User: How does a nanobody grip a surface where a few hydrophobic side chains lie among many acidic and basic ones? The target is a CoA-binding protein from Bacillota.

Target sequence: MNKDLFLALNHWAVVGDVLNPEKFAYKIVQKLLRKGYEVSRVHPRGGDGVYVSLKDLPKQPDVLCLVINPKTGLEYVTEAAGLGVTHAWLQPGADAEEVVKHCQGLGMQVVQSCVLVELGLREKAEESRE

Starting nanobody: QVQLVESGGGLVQAGGSLRLSCAASGRTFNIYAYGWFRQAPGKEREFVAVVLRSSGDTDYAHSVKGRFTISRDNAKNTVYLQMNSLKPEDTAVYYCAVRERNRRGIFKTYWGQGTQVTVSS

Expert: It has to cover the hydrophobic groups while giving nearby polar groups partners or access to water. All structures and binding effects here are predicted by computation, and none is measured in a laboratory. Numbering is sequential along each chain, without an antibody scheme.

In the starting model, binder Y32, F47 and L52 cover target D4, L5, A8, L9 and H87. The binder's CDR3 loop reaches target N10, K35, Y37 and the C-terminal region. Each mutant is compared with the reference, meaning the best design so far.

User: What does D59Q in the binder's CDR2 do?

Expert: It is predicted to weaken binding. Binder D59 rests against target L5 and hydrogen-bonds to target H87. Glutamine is longer and neutral, which may spoil that pairing, but the mutant cannot be placed reliably, so its contacts are unknown.

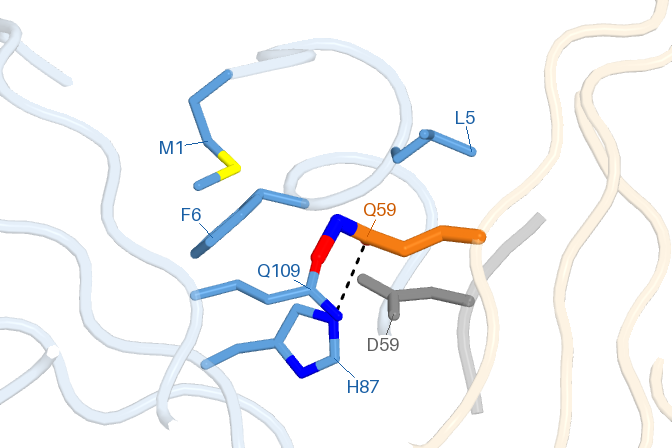
D59Q near target M1, L5, F6, H87 and Q109, with the old side chain gray, the new one orange and target residues blue. Here and below, any dashes link polar atoms that lie close in one sampled model; some don't hold up in repeat predictions, and the text doesn't count them.

User: And D59W?

Expert: This mutant is also predicted to bind worse, and its position on the target is uncertain. Neither an amide nor a large ring replaces aspartate, suggesting that a small carboxylate suits target H87.

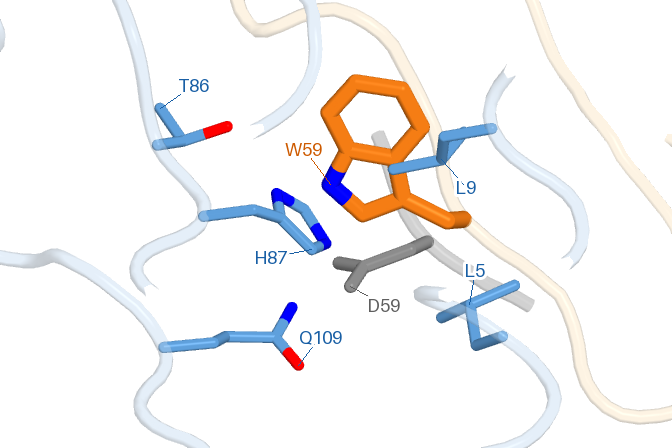
D59W beside target L5, L9, T86, H87 and Q109.

User: What about L52M, also in CDR2?

Expert: By the model, it is far less likely to bind. Binder L52 lies against target D4 and L5, whereas the mutant has no dependable arrangement. Methionine is hydrophobic too, so leucine's branched shape may be what matters.

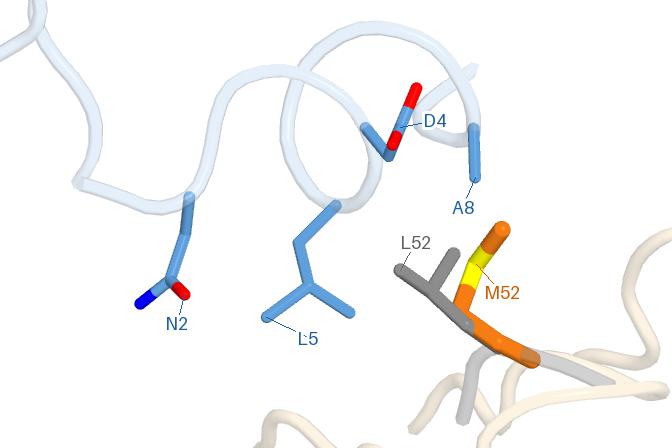
L52M with target N2, D4, L5 and A8.

User: How does L52S fare?

Expert: Predicted binding is much weaker, again without a trustworthy structure. Small, polar serine probably cannot cover target L5 as leucine does. Both mutations are consistent with a need for a close hydrophobic fit.

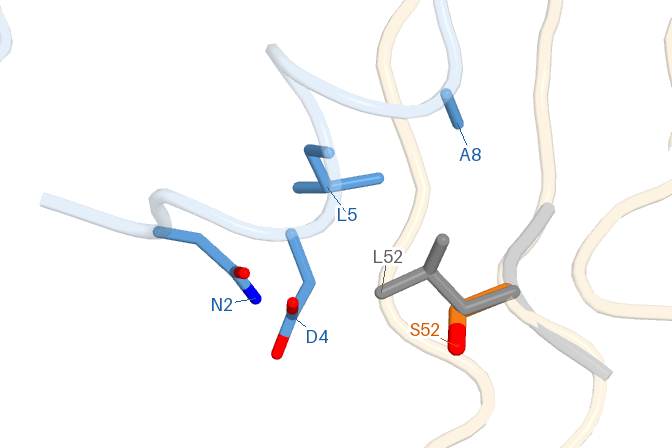
L52S laid onto the reference's pose, with target N2, D4, L5 and A8.

User: What if Y32F in CDR1 is combined with I106E in CDR3?

Expert: Predicted binding is about the same, so neither is kept. Binder F32 touches target D4 and A8 but lacks tyrosine's hydrogen bonds to the D4 side chain and backbone. Binder I106 lies against target K35, while E106 only grazes R34 and K35. The salt bridge from binder R103 to target E130 also disappears. The mutations could each be neutral, or they could cancel.

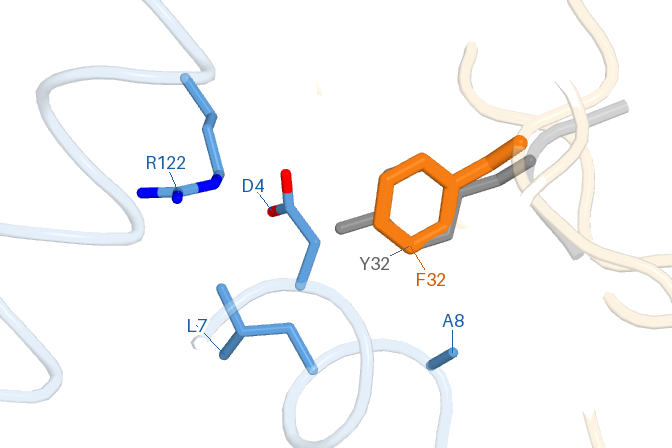
Y32F with target D4, L7, A8 and R122.

User: And D57N with D59P in CDR2?

Expert: The pair is predicted to bind worse. In the reference, these aspartates hydrogen-bond to target N2 and H87, respectively, and both touch L5. The mutations remove their charges, and proline constrains the backbone. With no reliable model of the complex and both changed at once, neither can be singled out.

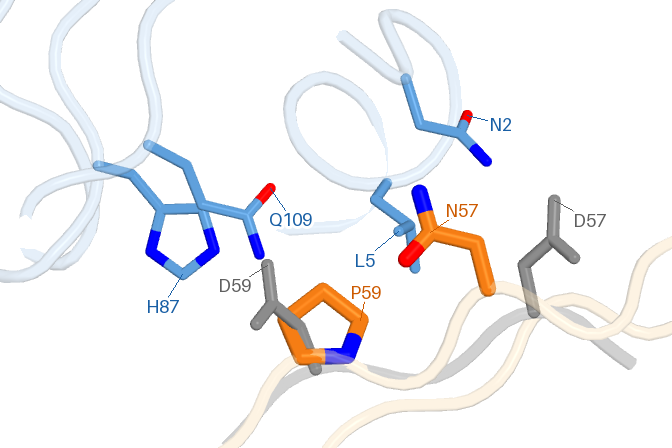
D57N and D59P laid onto the reference's pose, with target N2, L5, H87 and Q109.

User: What happens with N102D in CDR3?

Expert: It is predicted to bind better and becomes the reference. Either side chain only brushes target E126, so local contacts do not explain the gain. Elsewhere, binder R45 gains a salt bridge to target D62, while binder R103 loses its packing and salt bridge with target E130.

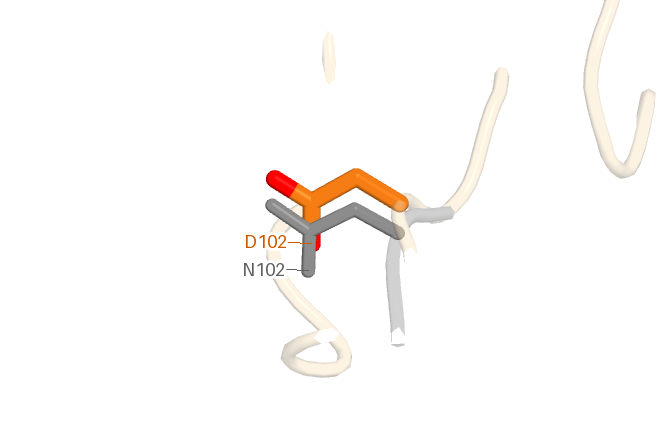
N102D, with no target residue close enough to be drawn.

User: What about T58S in CDR2 together with F107Y in CDR3?

Expert: This mutant is predicted to bind far better, and both mutations join N102D in the reference. Binder position 58 still makes only glancing contact with target L5. Binder Y107, like phenylalanine, lies against target Y37 and forms a backbone-to-backbone hydrogen bond with target K35. Binder D59 gains contact with target Q109. These modest differences do not explain so large a gain or show which mutation supplies it.

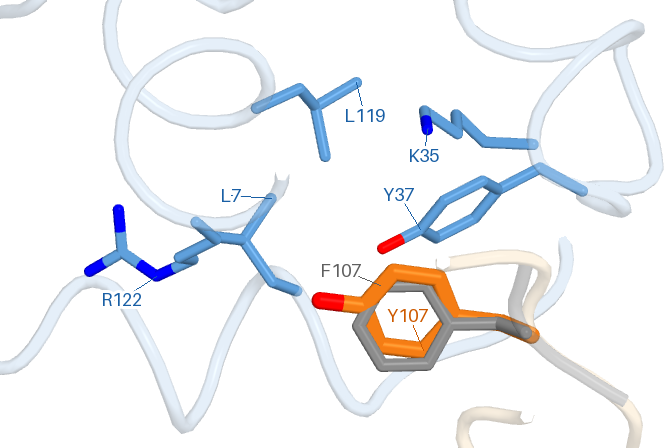
F107Y among target L7, K35, Y37, L119 and R122.

User: What does R101T in CDR3 do?

Expert: It leaves predicted binding essentially unchanged, so R101 stays. In the reference, this arginine forms a salt bridge with target E126 but sits near the positive target residues R122 and R129. Threonine makes no lasting contact, so it may shed attraction and repulsion in similar measure. Binder Y107 also gains packing against target K35, while binder Y32 loses contacts with target D4, and binder D59 with target L5.

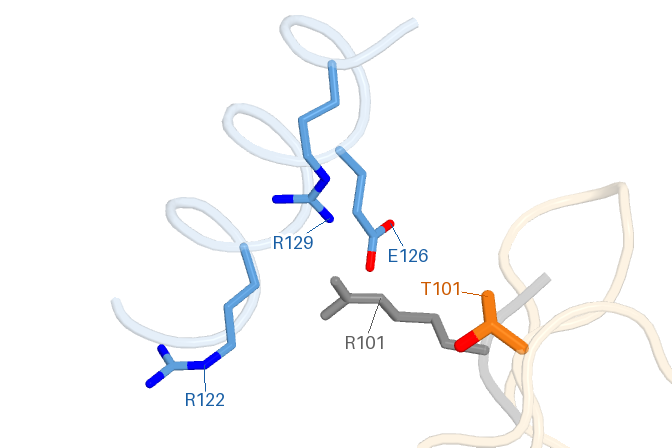
R101T with target R122, E126 and R129.

User: And Y32F on its own?

Expert: It is predicted to strengthen binding and is carried forward. The ring still rests on target D4 and A8, although the hydrogen bonds to D4 are gone. Perhaps those bonds do not repay the cost of taking the hydroxyl out of water. I106E may mask this benefit in the earlier pair, though the reference differs too.

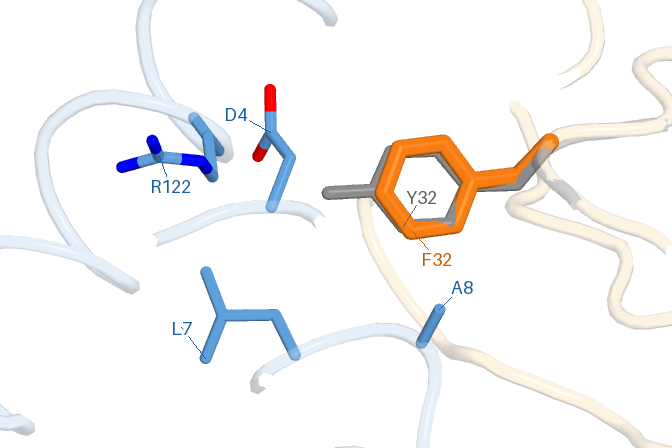
Y32F beside target D4, L7, A8 and R122.

User: How does Y107M compare?

Expert: The model makes it far less likely to bind. Methionine keeps the backbone bond to target K35 and still touches target Y37, but binder R99 loses its own contact with Y37. Binder D59 trades packing for a hydrogen bond at target Q109. A flexible chain may support this patch less well than tyrosine does.

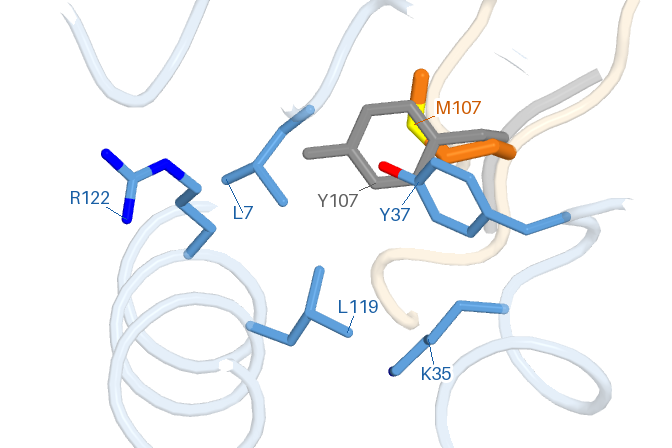
Y107M with target L7, K35, Y37, L119 and R122.

User: What about F32K with R101Q?

Expert: Together they are predicted to weaken binding. Binder K32 gives up the ring's contacts with target D4 and A8 and sits near target R129, another positive charge. Binder Q101 touches target E126 and avoids repulsion from R122, but cannot form arginine's salt bridge. Either mutation could contribute.

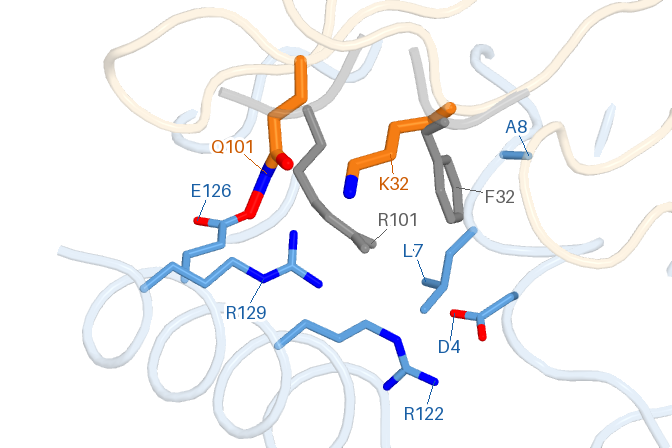
F32K and R101Q with target D4, L7, A8, R122, E126 and R129.

User: What is the effect of A33P in CDR1?

Expert: The mutant is predicted to bind far worse. Binder A33 scarcely reaches target A8, and the mutant has no reliable placement, so contacts offer little explanation. Proline lacks a backbone NH and restricts backbone angles, which might distort the chain beside binder F32.

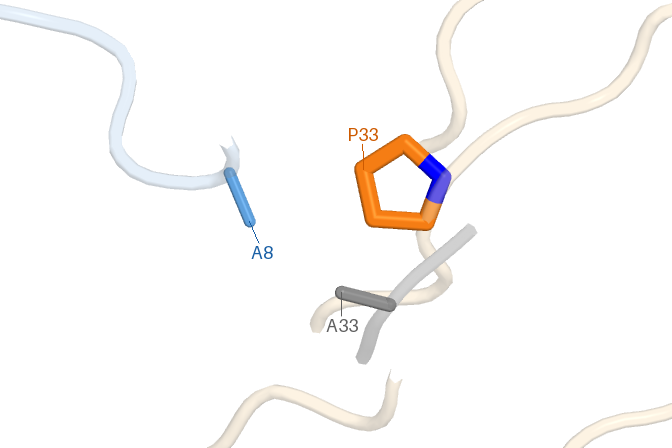
A33P beside target A8.

User: And F32K alone?

Expert: It is less likely to bind, by the model. Lysine gains a salt bridge to target E126, but approaches target R129 and abandons the packing on D4 and A8. Binder R101 also swaps one positive neighbor, target R122, for another, K35. The new salt bridge apparently cannot make up for the lost ring.

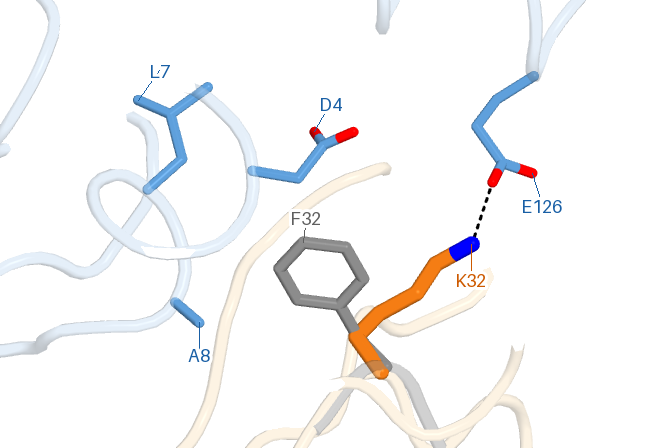
F32K with target D4, L7, A8 and E126.

User: What does F29D in CDR1 do?

Expert: It is predicted to bind better and enters the reference. Binder F29 has no persistent target contact, whereas D29 hydrogen-bonds through its backbone to target R129. Binder R101 gains a salt bridge to target D4 and packing against R122, and binder R103 gains a backbone-to-backbone bond with target E127. The benefit may be indirect, with the loops settling differently against the target's C-terminal region.

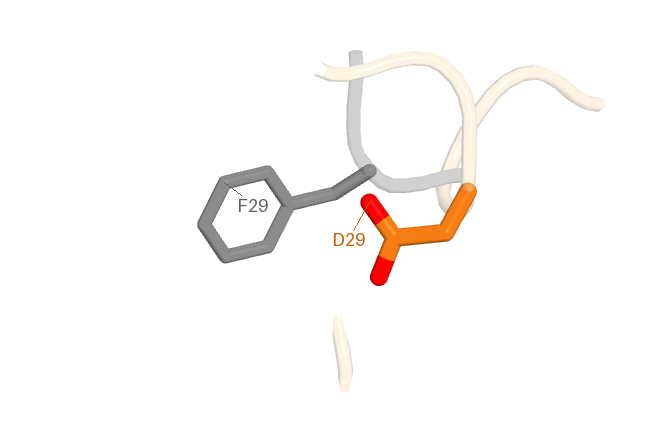
F29D, with no target residue near enough to be shown.

User: What happens with Y107F?

Expert: Predicted binding becomes much weaker. Phenylalanine keeps the contacts with target K35 and Y37 but loses one that tyrosine now makes with L119. Binder N30 loses its hydrogen bond to target R129, and binder R101 loses its salt bridge to target D4 and packing on E126. This mutation isolates the hydroxyl, suggesting that F107Y contributes to the earlier gain alongside T58S.

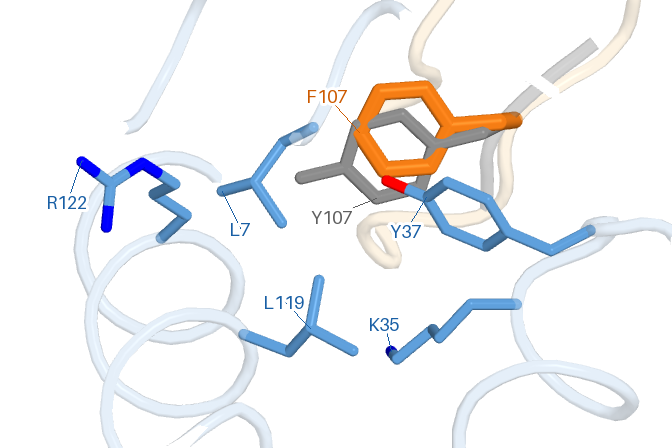
Y107F with target L7, K35, Y37, L119 and R122.

User: And R103N together with Y107F, both in CDR3?

Expert: This mutant is also predicted to bind far worse. Binder R103 hydrogen-bonds to the target backbone at E127, R129 and E130, and lies against R129 despite their like charges. N103 merely skims target E126 and E130. The losses seen with Y107F recur, so asparagine offers no rescue, but its own cost is unclear.

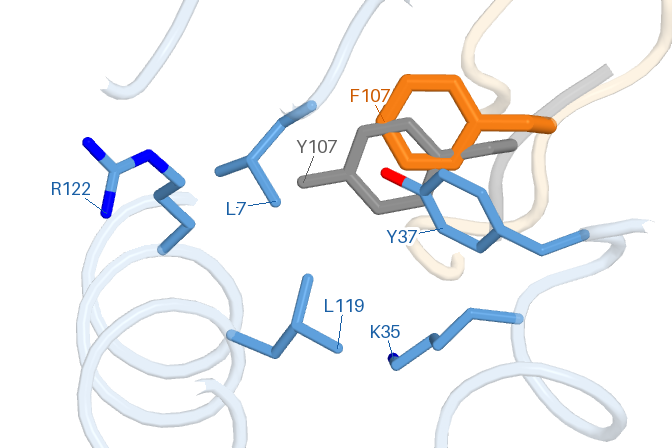
Y107F in the double mutant, with target L7, K35, Y37, L119 and R122.

User: Which design comes out best?

Expert: The reference carrying F29D, Y32F, T58S, N102D and F107Y. It is predicted to bind far better than the starting nanobody, and its interface is modelled with confidence.

Final sequence: QVQLVESGGGLVQAGGSLRLSCAASGRTDNIFAYGWFRQAPGKEREFVAVVLRSSGDSDYAHSVKGRFTISRDNAKNTVYLQMNSLKPEDTAVYYCAVRERDRRGIYKTYWGQGTQVTVSS

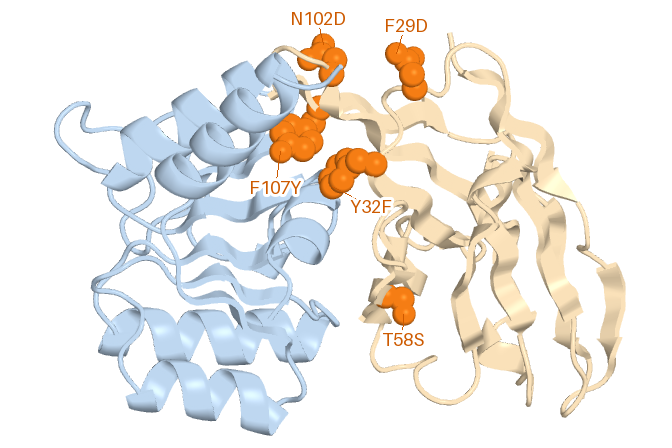
The whole final complex, with the target pale blue, the binder pale orange and side chains that differ from the start as orange spheres.

User: What does this target want from a binder?

Expert: The predictions favor well-fitted hydrophobic side chains over target D4, L5, A8 and L9, supplied by binder F32, F47, V50 and L52. Beside them, binder D59 pairs with target H87, and D57, never changed alone, with target N2. In CDR3 they favor tyrosine at 107, against target Y37 and L119, with its backbone bonded to K35. The same hydroxyl that helps at 107 is disfavored at 32.

Polar contacts surround these patches. Binder R99 meets target N10, while binder D29, N30 and R103 hold the C-terminal tail. Binder R101 bridges target D4 and E126, although threonine does about as well in an earlier reference. Aspartate is favored at 29 and 102, possibly for indirect reasons.

The predictions argue against methionine or serine at 52, glutamine or tryptophan at 59, lysine at 32, proline at 33, and methionine or phenylalanine at 107.